Nanobody substitutions against an archaeal ArnR1-like protein

The target was an ArnR1-like winged helix-turn-helix domain-containing protein from Archaea.

Target sequence: MSEPSFSVDASVLIGEGGVKLLIALRMGATTIEEVARLSGLNERVARAKFNTLQELGLVKEKEGRITLSSKGKTILEEVILECLRT

Starting nanobody, numbered sequentially: QVQLVESGGGLVQTGGSLRLSCAASGRNFSVYDMGWFRQAPGKEREFVSSISDDGGRTFYANSVKGRFTISRDNAKNTVYLQMNSLKAEDTAVYYCAAHLFNNVDPRDLSIYQYWGQGTQVTVSS

The predicted pose of the binder on its target:
């Protein structure tokens, strides 16, 4: 039997730290320092996770503030959080 | 939850044309990159074409370049695949798929979060 051709779980692709970062931004964090505090990551790790998520188009930095992109909001709400509910 | 429903498949003679549509239910269609894949009996599902969320980047498998055109209408939550100069080799079930990642290979099936149920295209001589 061939493997399913469905996509990999987005939380696995993004990683636990990445999910925590996305959630921190949803809660209102706007800086790496706030993200680190809310997510329990040190600032170096938080910046590295942010850079990865930025490459994937899920977060953005604009006029000194970091935020979820439209894609980041969507994957968090429709894929990641929906998966965790069940 | 996004659901994708393909339509427009059917029986067509070699050299003919078909236009496939993929209607997406739900909100935020405009943030998804979309792809078309196909699967013939006994073969693995293969990449056909993809289009970025804003329509600015399109990709095609070599076997369909020049014959197939992908487009999207974000106001109608629909992506299209115009298939011209159809060949017997194009016979397959065609699937629409959606993903949310930038800077990923659109040919990689594992990046797609949602898939349609497929529409049959049969090309006969």
């Amino acid at each position: 039997m061939s493997e399913p051709s469905f996509s990999v779980d987005a939380s696995v692709l993004i990683g636990e730290g990445g999910v925590k970062l996305l959630i921190a931004l949803r809660m209102g964090a706007t800086t790496i320092e706030e993200v680190a505090r809310l997510s329990g990551l040190n600032e170096r790790v938080a910046r590295a996770k942010f850079n990865t998520l930025q490459e994937l188009g899920l977060v953005k930095e604009k006029e000194g503030r970091i935020t979820l992109s439209s894609k980041g909001k969507t994957i968090l709400e429709e894929v990641i959080l929906e998966c965790l509910r069940t | 939850q996004v659901q994708l429903v393909e339509s427009g498949g059917g029986l067509v003679q070699t050299g003919g044309s078909l236009r496939l549509s993929c209607a997406a239910s739900g909100r935020n269609f405009s943030v998804y990159d979309m792809g078309w894949f196909r699967q013939a009996p006994g073969k693995e599902r293969e990449f056909v074409s993809s289009i970025s969320d804003d329509g600015g980047r399109t990709f095609y498998a070599n076997s369909v370049k020049g014959r197939f055109t992908i487009s999207r209408d974000n106001a109608k939550n629909t992506v299209y695949l115009q298939m011209n100069s159809l060949k017997a080799e194009d016979t397959a079930v065609y699937y629409c798929a959606a993903h949310l990642f930038n800077n990923v290979d659109p040919r990689d099936l594992s990046i797609y979060q949602y898939w349609g149920q497929g529409t049959q295209v049969t090309v006969s001589s």

Every structure and outcome here was a computed prediction, not a laboratory measurement.

The first variant combined V31L in CDR1 with F101L in CDR3. Val31 had rested on target Thr74, and Phe101 on target Leu13, Leu56, Leu58 and Ile75. The pair was predicted to improve binding and became the parent sequence. Leu31 met target Ser70 and Lys71, Leu101 kept target Leu56 and Leu58, and binder Asp33 lost its salt bridge to target Lys71. Leucine may have fitted the hydrophobic patch more comfortably, though the contacts alone did not explain the gain.

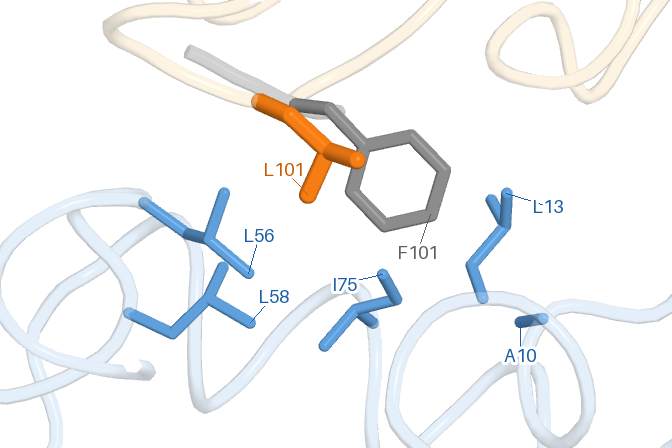
F101L near target Leu13, Leu56, Leu58 and Ile75, with the old side chain gray, the new one orange and target residues blue. Throughout, dashed lines are the polar contacts of just the one model drawn; the text follows the consensus of the predictions, so the two can differ.

Next came Y32N and L100W. Tyr32 had hydrogen-bonded to target Glu78, while Leu100 lay against target Thr74 and Ile75. The predicted loss was large, and the nanobody could not be placed reliably. Asparagine was perhaps too short, or tryptophan too bulky.

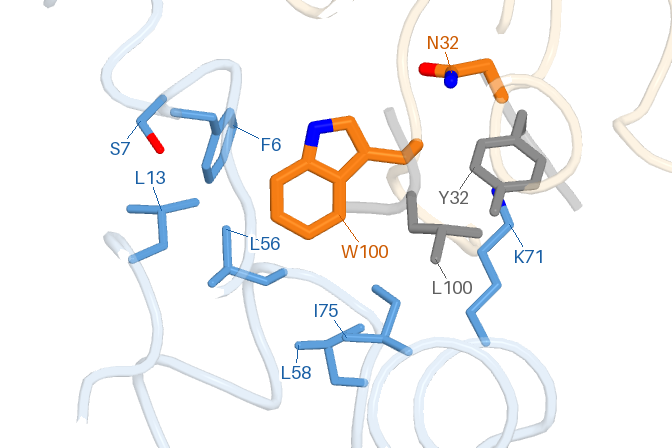
L100W and Y32N with target Leu56, Lys71 and Ile75.

Y32K, N102M and N103Y changed three hydrogen-bonding residues. Tyr32 had bonded to target Glu78, and Asn103 to the backbone of target Glu55. Asn102 had nestled against target Leu56 and Gly57, bonding to the Leu56 backbone and to target Lys71. The set was predicted to impair binding severely, leaving no dependable pose. The replacements probably could not reproduce this polar network.

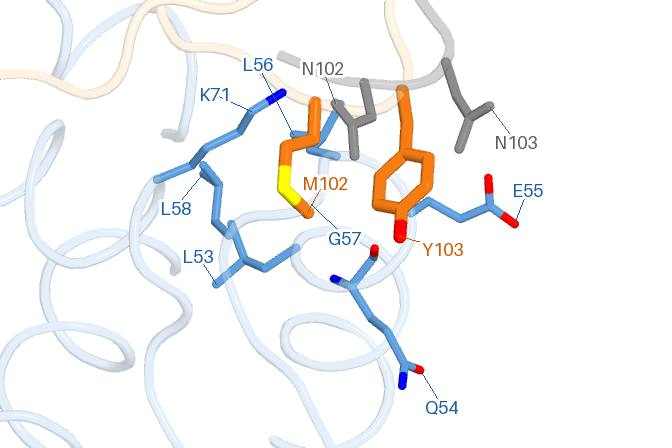
N102M and N103Y laid onto the parent pose, near target Glu55, Leu56 and Lys71.

N102L and N103F replaced the same asparagines, alongside Q113H, where glutamine had touched target Leu13 and bonded to target Glu78. This was predicted to be very harmful, and the binding mode was uncertain. Leucine is close to asparagine in size but lacks its amide, so lost polarity may have contributed.

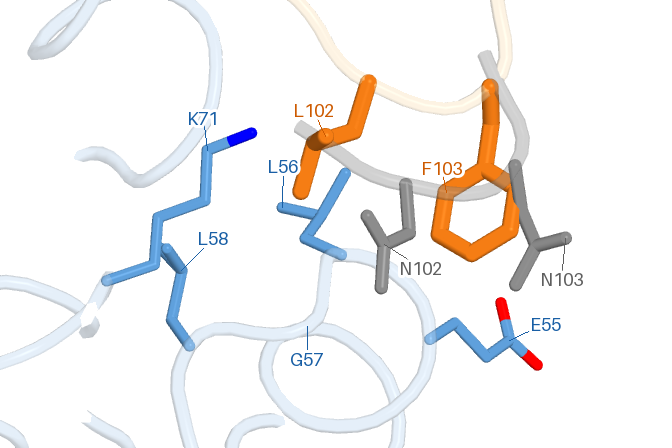
N102L and N103F with target Glu55, Leu56 and Lys71.

N102G removed the side chain beside target Leu56, Gly57 and Lys71, while Y114V replaced a tyrosine bonded to target Glu78. A large predicted loss followed. Gly102 kept only the backbone bond to target Leu56, and Val114 had no stable contact, although binder Asn28 gained packing against target Thr74. The backbone bond alone may have been insufficient at position 102.

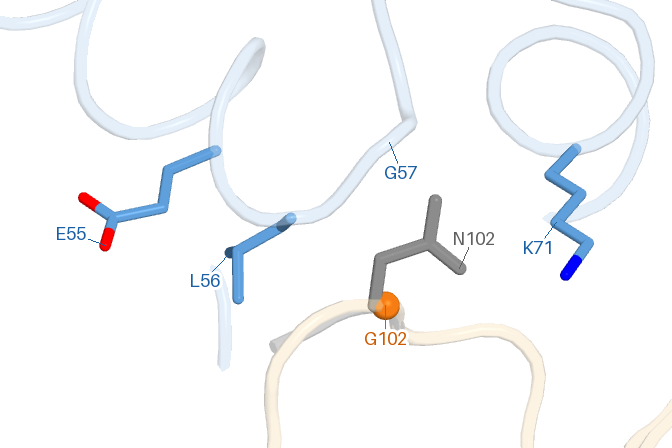
N102G beside target Leu56, Gly57 and Lys71.

D53Y in CDR2 and N102F put aromatic rings in place of two partners of target Lys71, one salt-bridged and one hydrogen-bonded. Binding was predicted to be badly impaired, and no trustworthy pose emerged. Surrounding a charged lysine with rings while removing its polar partners was a plausible cause.

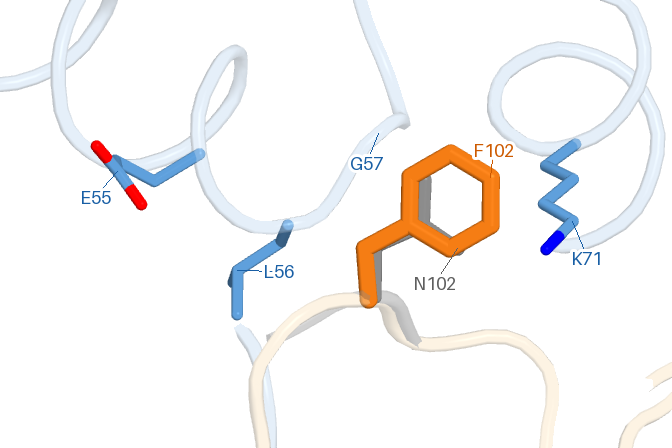
N102F laid onto the parent pose, near target Leu56, Gly57 and Lys71.

Another variant carried N28Y, I111V and Y114W. Asn28 had bonded to target Thr74, Ile111 had grazed target Leu13, and Tyr114 had bonded to target Glu78. The predicted loss was again large. The nanobody adopted a different pose, with Tyr28 on a patch including target Ala10, Ile14 and Ile75, and Trp114 along target Ser7 to Asp9. The new rings may have favored a competing arrangement.

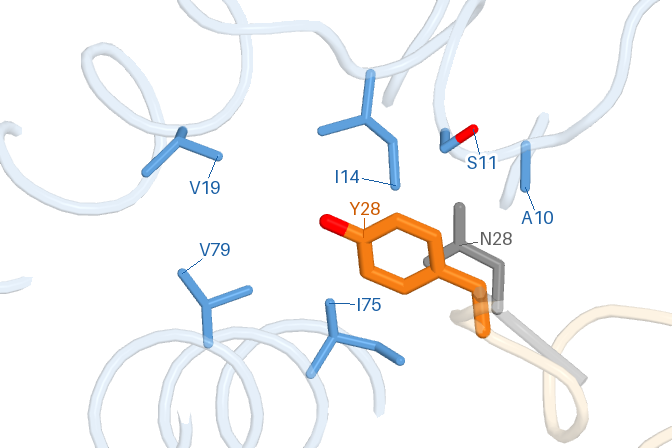
N28Y near target Ala10, Ile14, Ile75 and Val79, with the old binder laid onto the new pose.

L31I, L101F and N103G altered residues that had contacted target Ser70 and Lys71, Leu56 and Leu58, and the Glu55 backbone, respectively. Together they were predicted to be strongly harmful. In a shifted pose, Ile31 met target Lys71 and Thr74, Phe101 added target Ala10 and Leu13, and Gly103 only brushed target Glu55. Broader hydrophobic contact apparently did not offset the shift or the missing hydrogen bond.

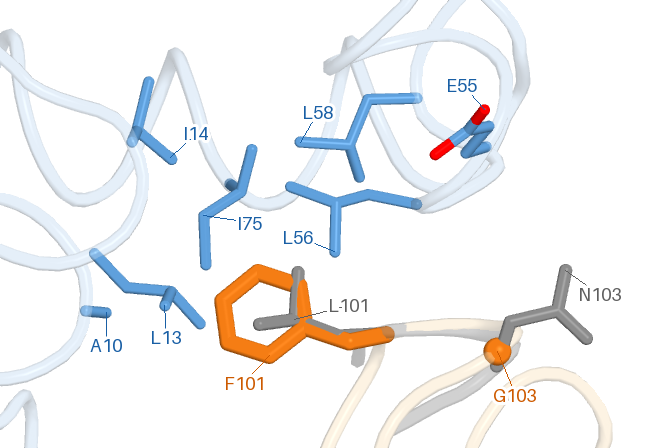
L101F and N103G with target Ala10, Leu13, Glu55, Leu56 and Leu58.

L31D, S110G and Q113T followed. Leu31 had leaned on target Ser70 and Lys71, Ser110 had skimmed target Val8 and Leu13, and Gln113 had contacted target Leu13 and Glu78. A predicted gain made this the new parent sequence. Asp31 hydrogen-bonded to target Ser70 and Thr74, Thr113 made a backbone hydrogen bond with target Ser7, and Gly110 stayed peripheral. Binder Asn28 and Tyr32 also settled against target Thr74, with Asn28 bonding to target Glu77. A carboxylate plausibly suited two hydroxyls beside a lysine, though its contribution was not isolated.

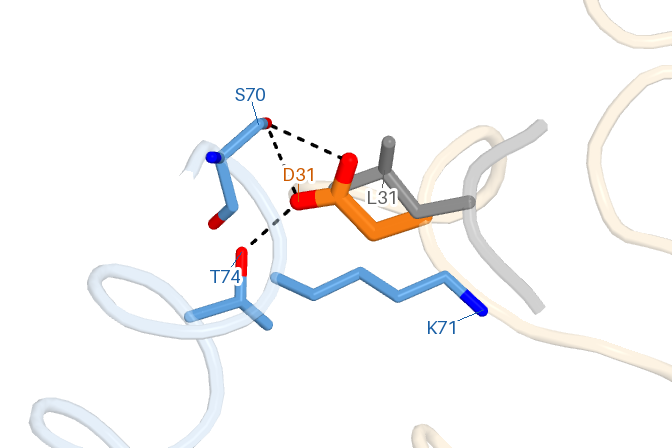
L31D beside target Ser70, Lys71 and Thr74.

L100Y, N102F and T113L enlarged three CDR3 residues. Leu100 had covered target Thr74 and Ile75, Asn102 had linked target Leu56 and Lys71, and Thr113 had bonded to target Ser7. They were predicted to impair binding greatly, with no reliable placement. Crowding and the lost amide were both possible reasons.

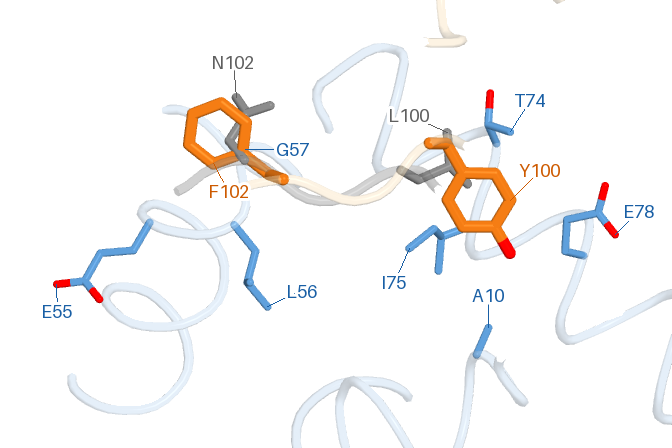
L100Y and N102F with target Leu56, Gly57, Thr74 and Ile75.

D33Q, L101Q and Y114N each introduced an amide. In this parent, Asp33 again formed a salt bridge with target Lys71, Leu101 touched target Leu13, Leu56 and Leu58, and Tyr114 bonded to target Glu78. The result was a steep predicted loss and an unresolved pose. Removing a charge partner and putting a polar group among leucines were likely costs.

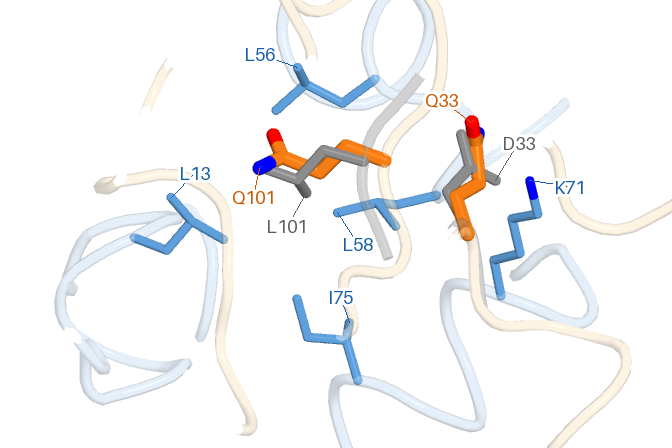
L101Q and D33Q with target Leu13, Leu56, Leu58 and Lys71.

N102G and T113A trimmed the asparagine beside target Leu56 and Lys71 and the threonine at target Ser7. The pair was predicted to be very harmful. Gly102 retained just its backbone bond, and Ala113 hardly reached the target. Binder Leu101, Leu109 and Tyr112 also lost contacts with target Leu58, Phe6 and Val8, respectively, suggesting that CDR3 had loosened more widely.

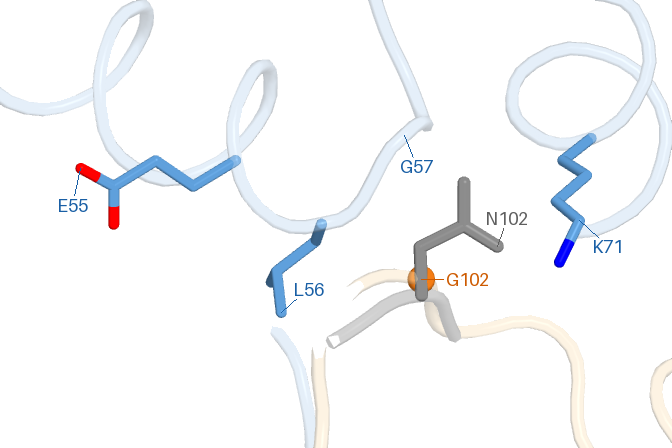
N102G near target Glu55, Leu56, Gly57 and Lys71.

S52N was paired with Y114G. Ser52 had made no lasting contact, whereas Tyr114 had lain against target Glu78 and bonded to it. This variant was predicted to be helpful and became the parent sequence. Neither new residue steadily touched the target, but binder Tyr32 now pressed against target Glu78, and binder Thr113 bonded to that glutamate and touched target Ala10. Glycine may have let its neighbors settle closer. The earlier losses involving position 114 could therefore have reflected the particular replacements or their accompanying substitutions.

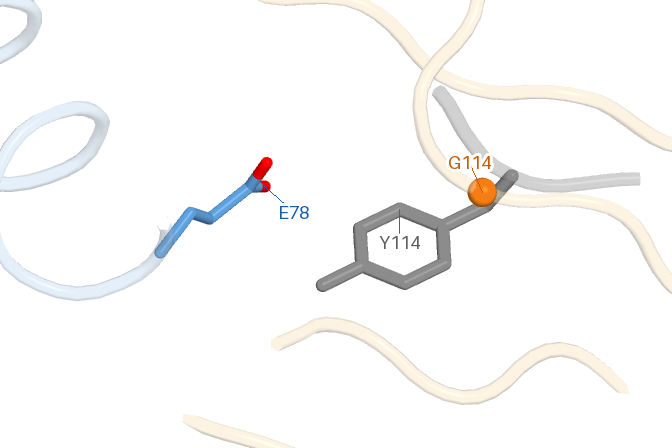
Y114G beside target Glu78.

Then came N28S, G110P and Y112F. Asn28 had bonded to target Thr74, Gly110 had brushed target Val8 and Leu13, and Tyr112 had paired backbones with target Val8. Binding was predicted to be sharply impaired. Ser28 bonded to target Glu78 instead, Pro110 remained marginal, and Phe112 lost the backbone pairing. Binder Tyr32 and Thr113 gave up their newly gained Glu78 contacts. Proline's rigidity may have distorted the loop.

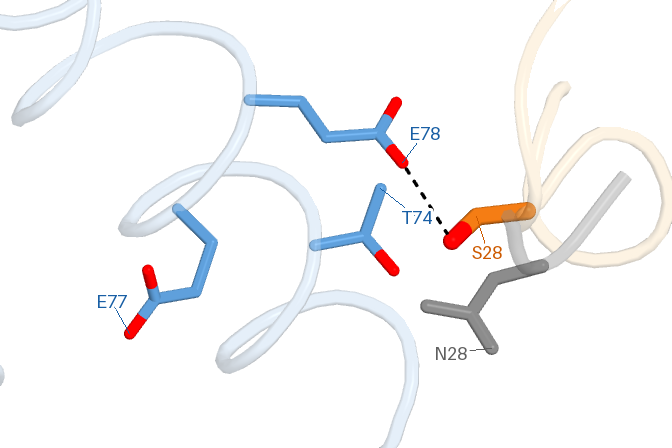
N28S near target Thr74, Glu77 and Glu78.

D31F and N103R replaced the aspartate bonded to target Ser70 and Thr74 and the asparagine bonded to the target Glu55 backbone. They brought a large predicted loss. Phe31 merely rested on target Ser70, and Arg103 lay against target Glu55 without a salt bridge. Binder Tyr112 also lost its backbone bond. Packing seemed a poor exchange for well-placed hydrogen bonds.

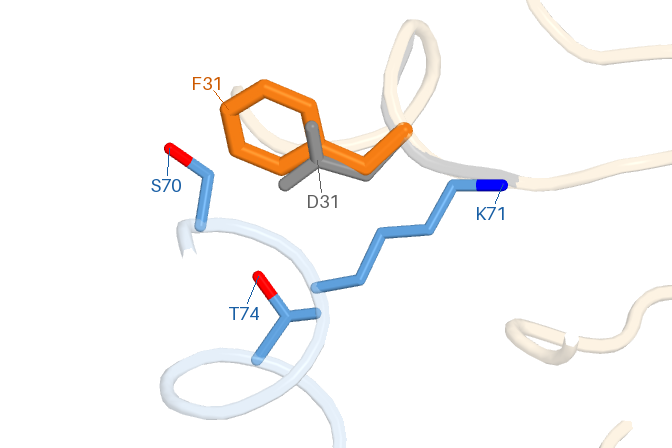
D31F near target Ser70, Lys71 and Thr74, with the old binder laid onto the new pose.

Y32D, I111K and Y112W were tried together. Tyr32 had contacted target Thr74 and Glu78, Ile111 had grazed target Leu13, and Tyr112 had bonded to the target Val8 backbone. The combination was predicted to be highly harmful and gave no credible pose. Asp32 may have been repelled by target Glu78, although losing the tyrosine was common to every substitution at this position.

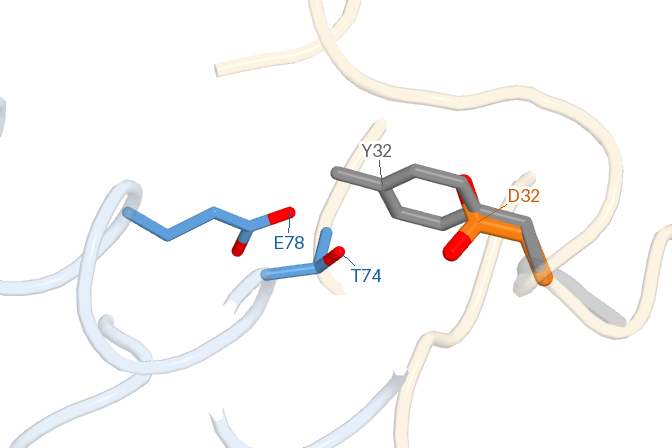
Y32D laid onto the parent pose, near target Thr74 and Glu78.

D33E, D53S and Y112V changed both salt-bridge partners of target Lys71 and the residue paired with target Val8. The predicted loss was large, with the nanobody's position left uncertain. Glutamate kept one negative charge, but perhaps at the wrong reach, while serine removed the other.

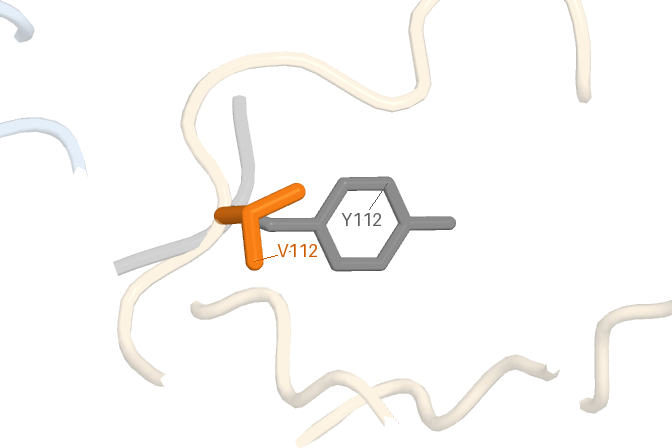
Y112V laid onto the parent pose, with no target residue close enough to draw.

The best design was the parent sequence established by S52N and Y114G. It differed from the start by V31D, S52N, F101L, S110G, Q113T and Y114G, and was predicted to bind far better.

Final sequence: QVQLVESGGGLVQTGGSLRLSCAASGRNFSDYDMGWFRQAPGKEREFVSSINDDGGRTFYANSVKGRFTISRDNAKNTVYLQMNSLKAEDTAVYYCAAHLLNNVDPRDLGIYTGWGQGTQVTVSS

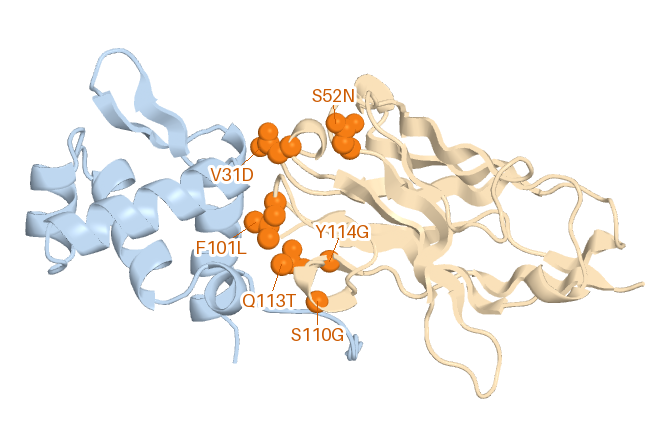
The whole final complex, with the target pale blue, the binder pale orange and side chains that differ from the start as orange spheres.

The predictions favored short polar side chains around target Lys71: binder Asp33 and Asp53 for salt bridges, Asn102 for hydrogen bonding, and Asp31 for the neighboring target Ser70 and Thr74. They favored leucines at binder positions 100 and 101 against target Ile75, Leu56 and Leu58, with Asn103 at the target Glu55 backbone and Tyr32 at target Glu78. Binder Tyr112 and Thr113 supplied backbone bonds to target Val8 and Ser7, perhaps helped by glycines at 110 and 114. Disfavored variants included those that replaced Tyr32, Asn102 or Asn103, disturbed the acidic partners of target Lys71, or put aromatic rings at binder positions 31 or 100 to 103. Because substitutions always came in groups, each of these single-position preferences remained an inference.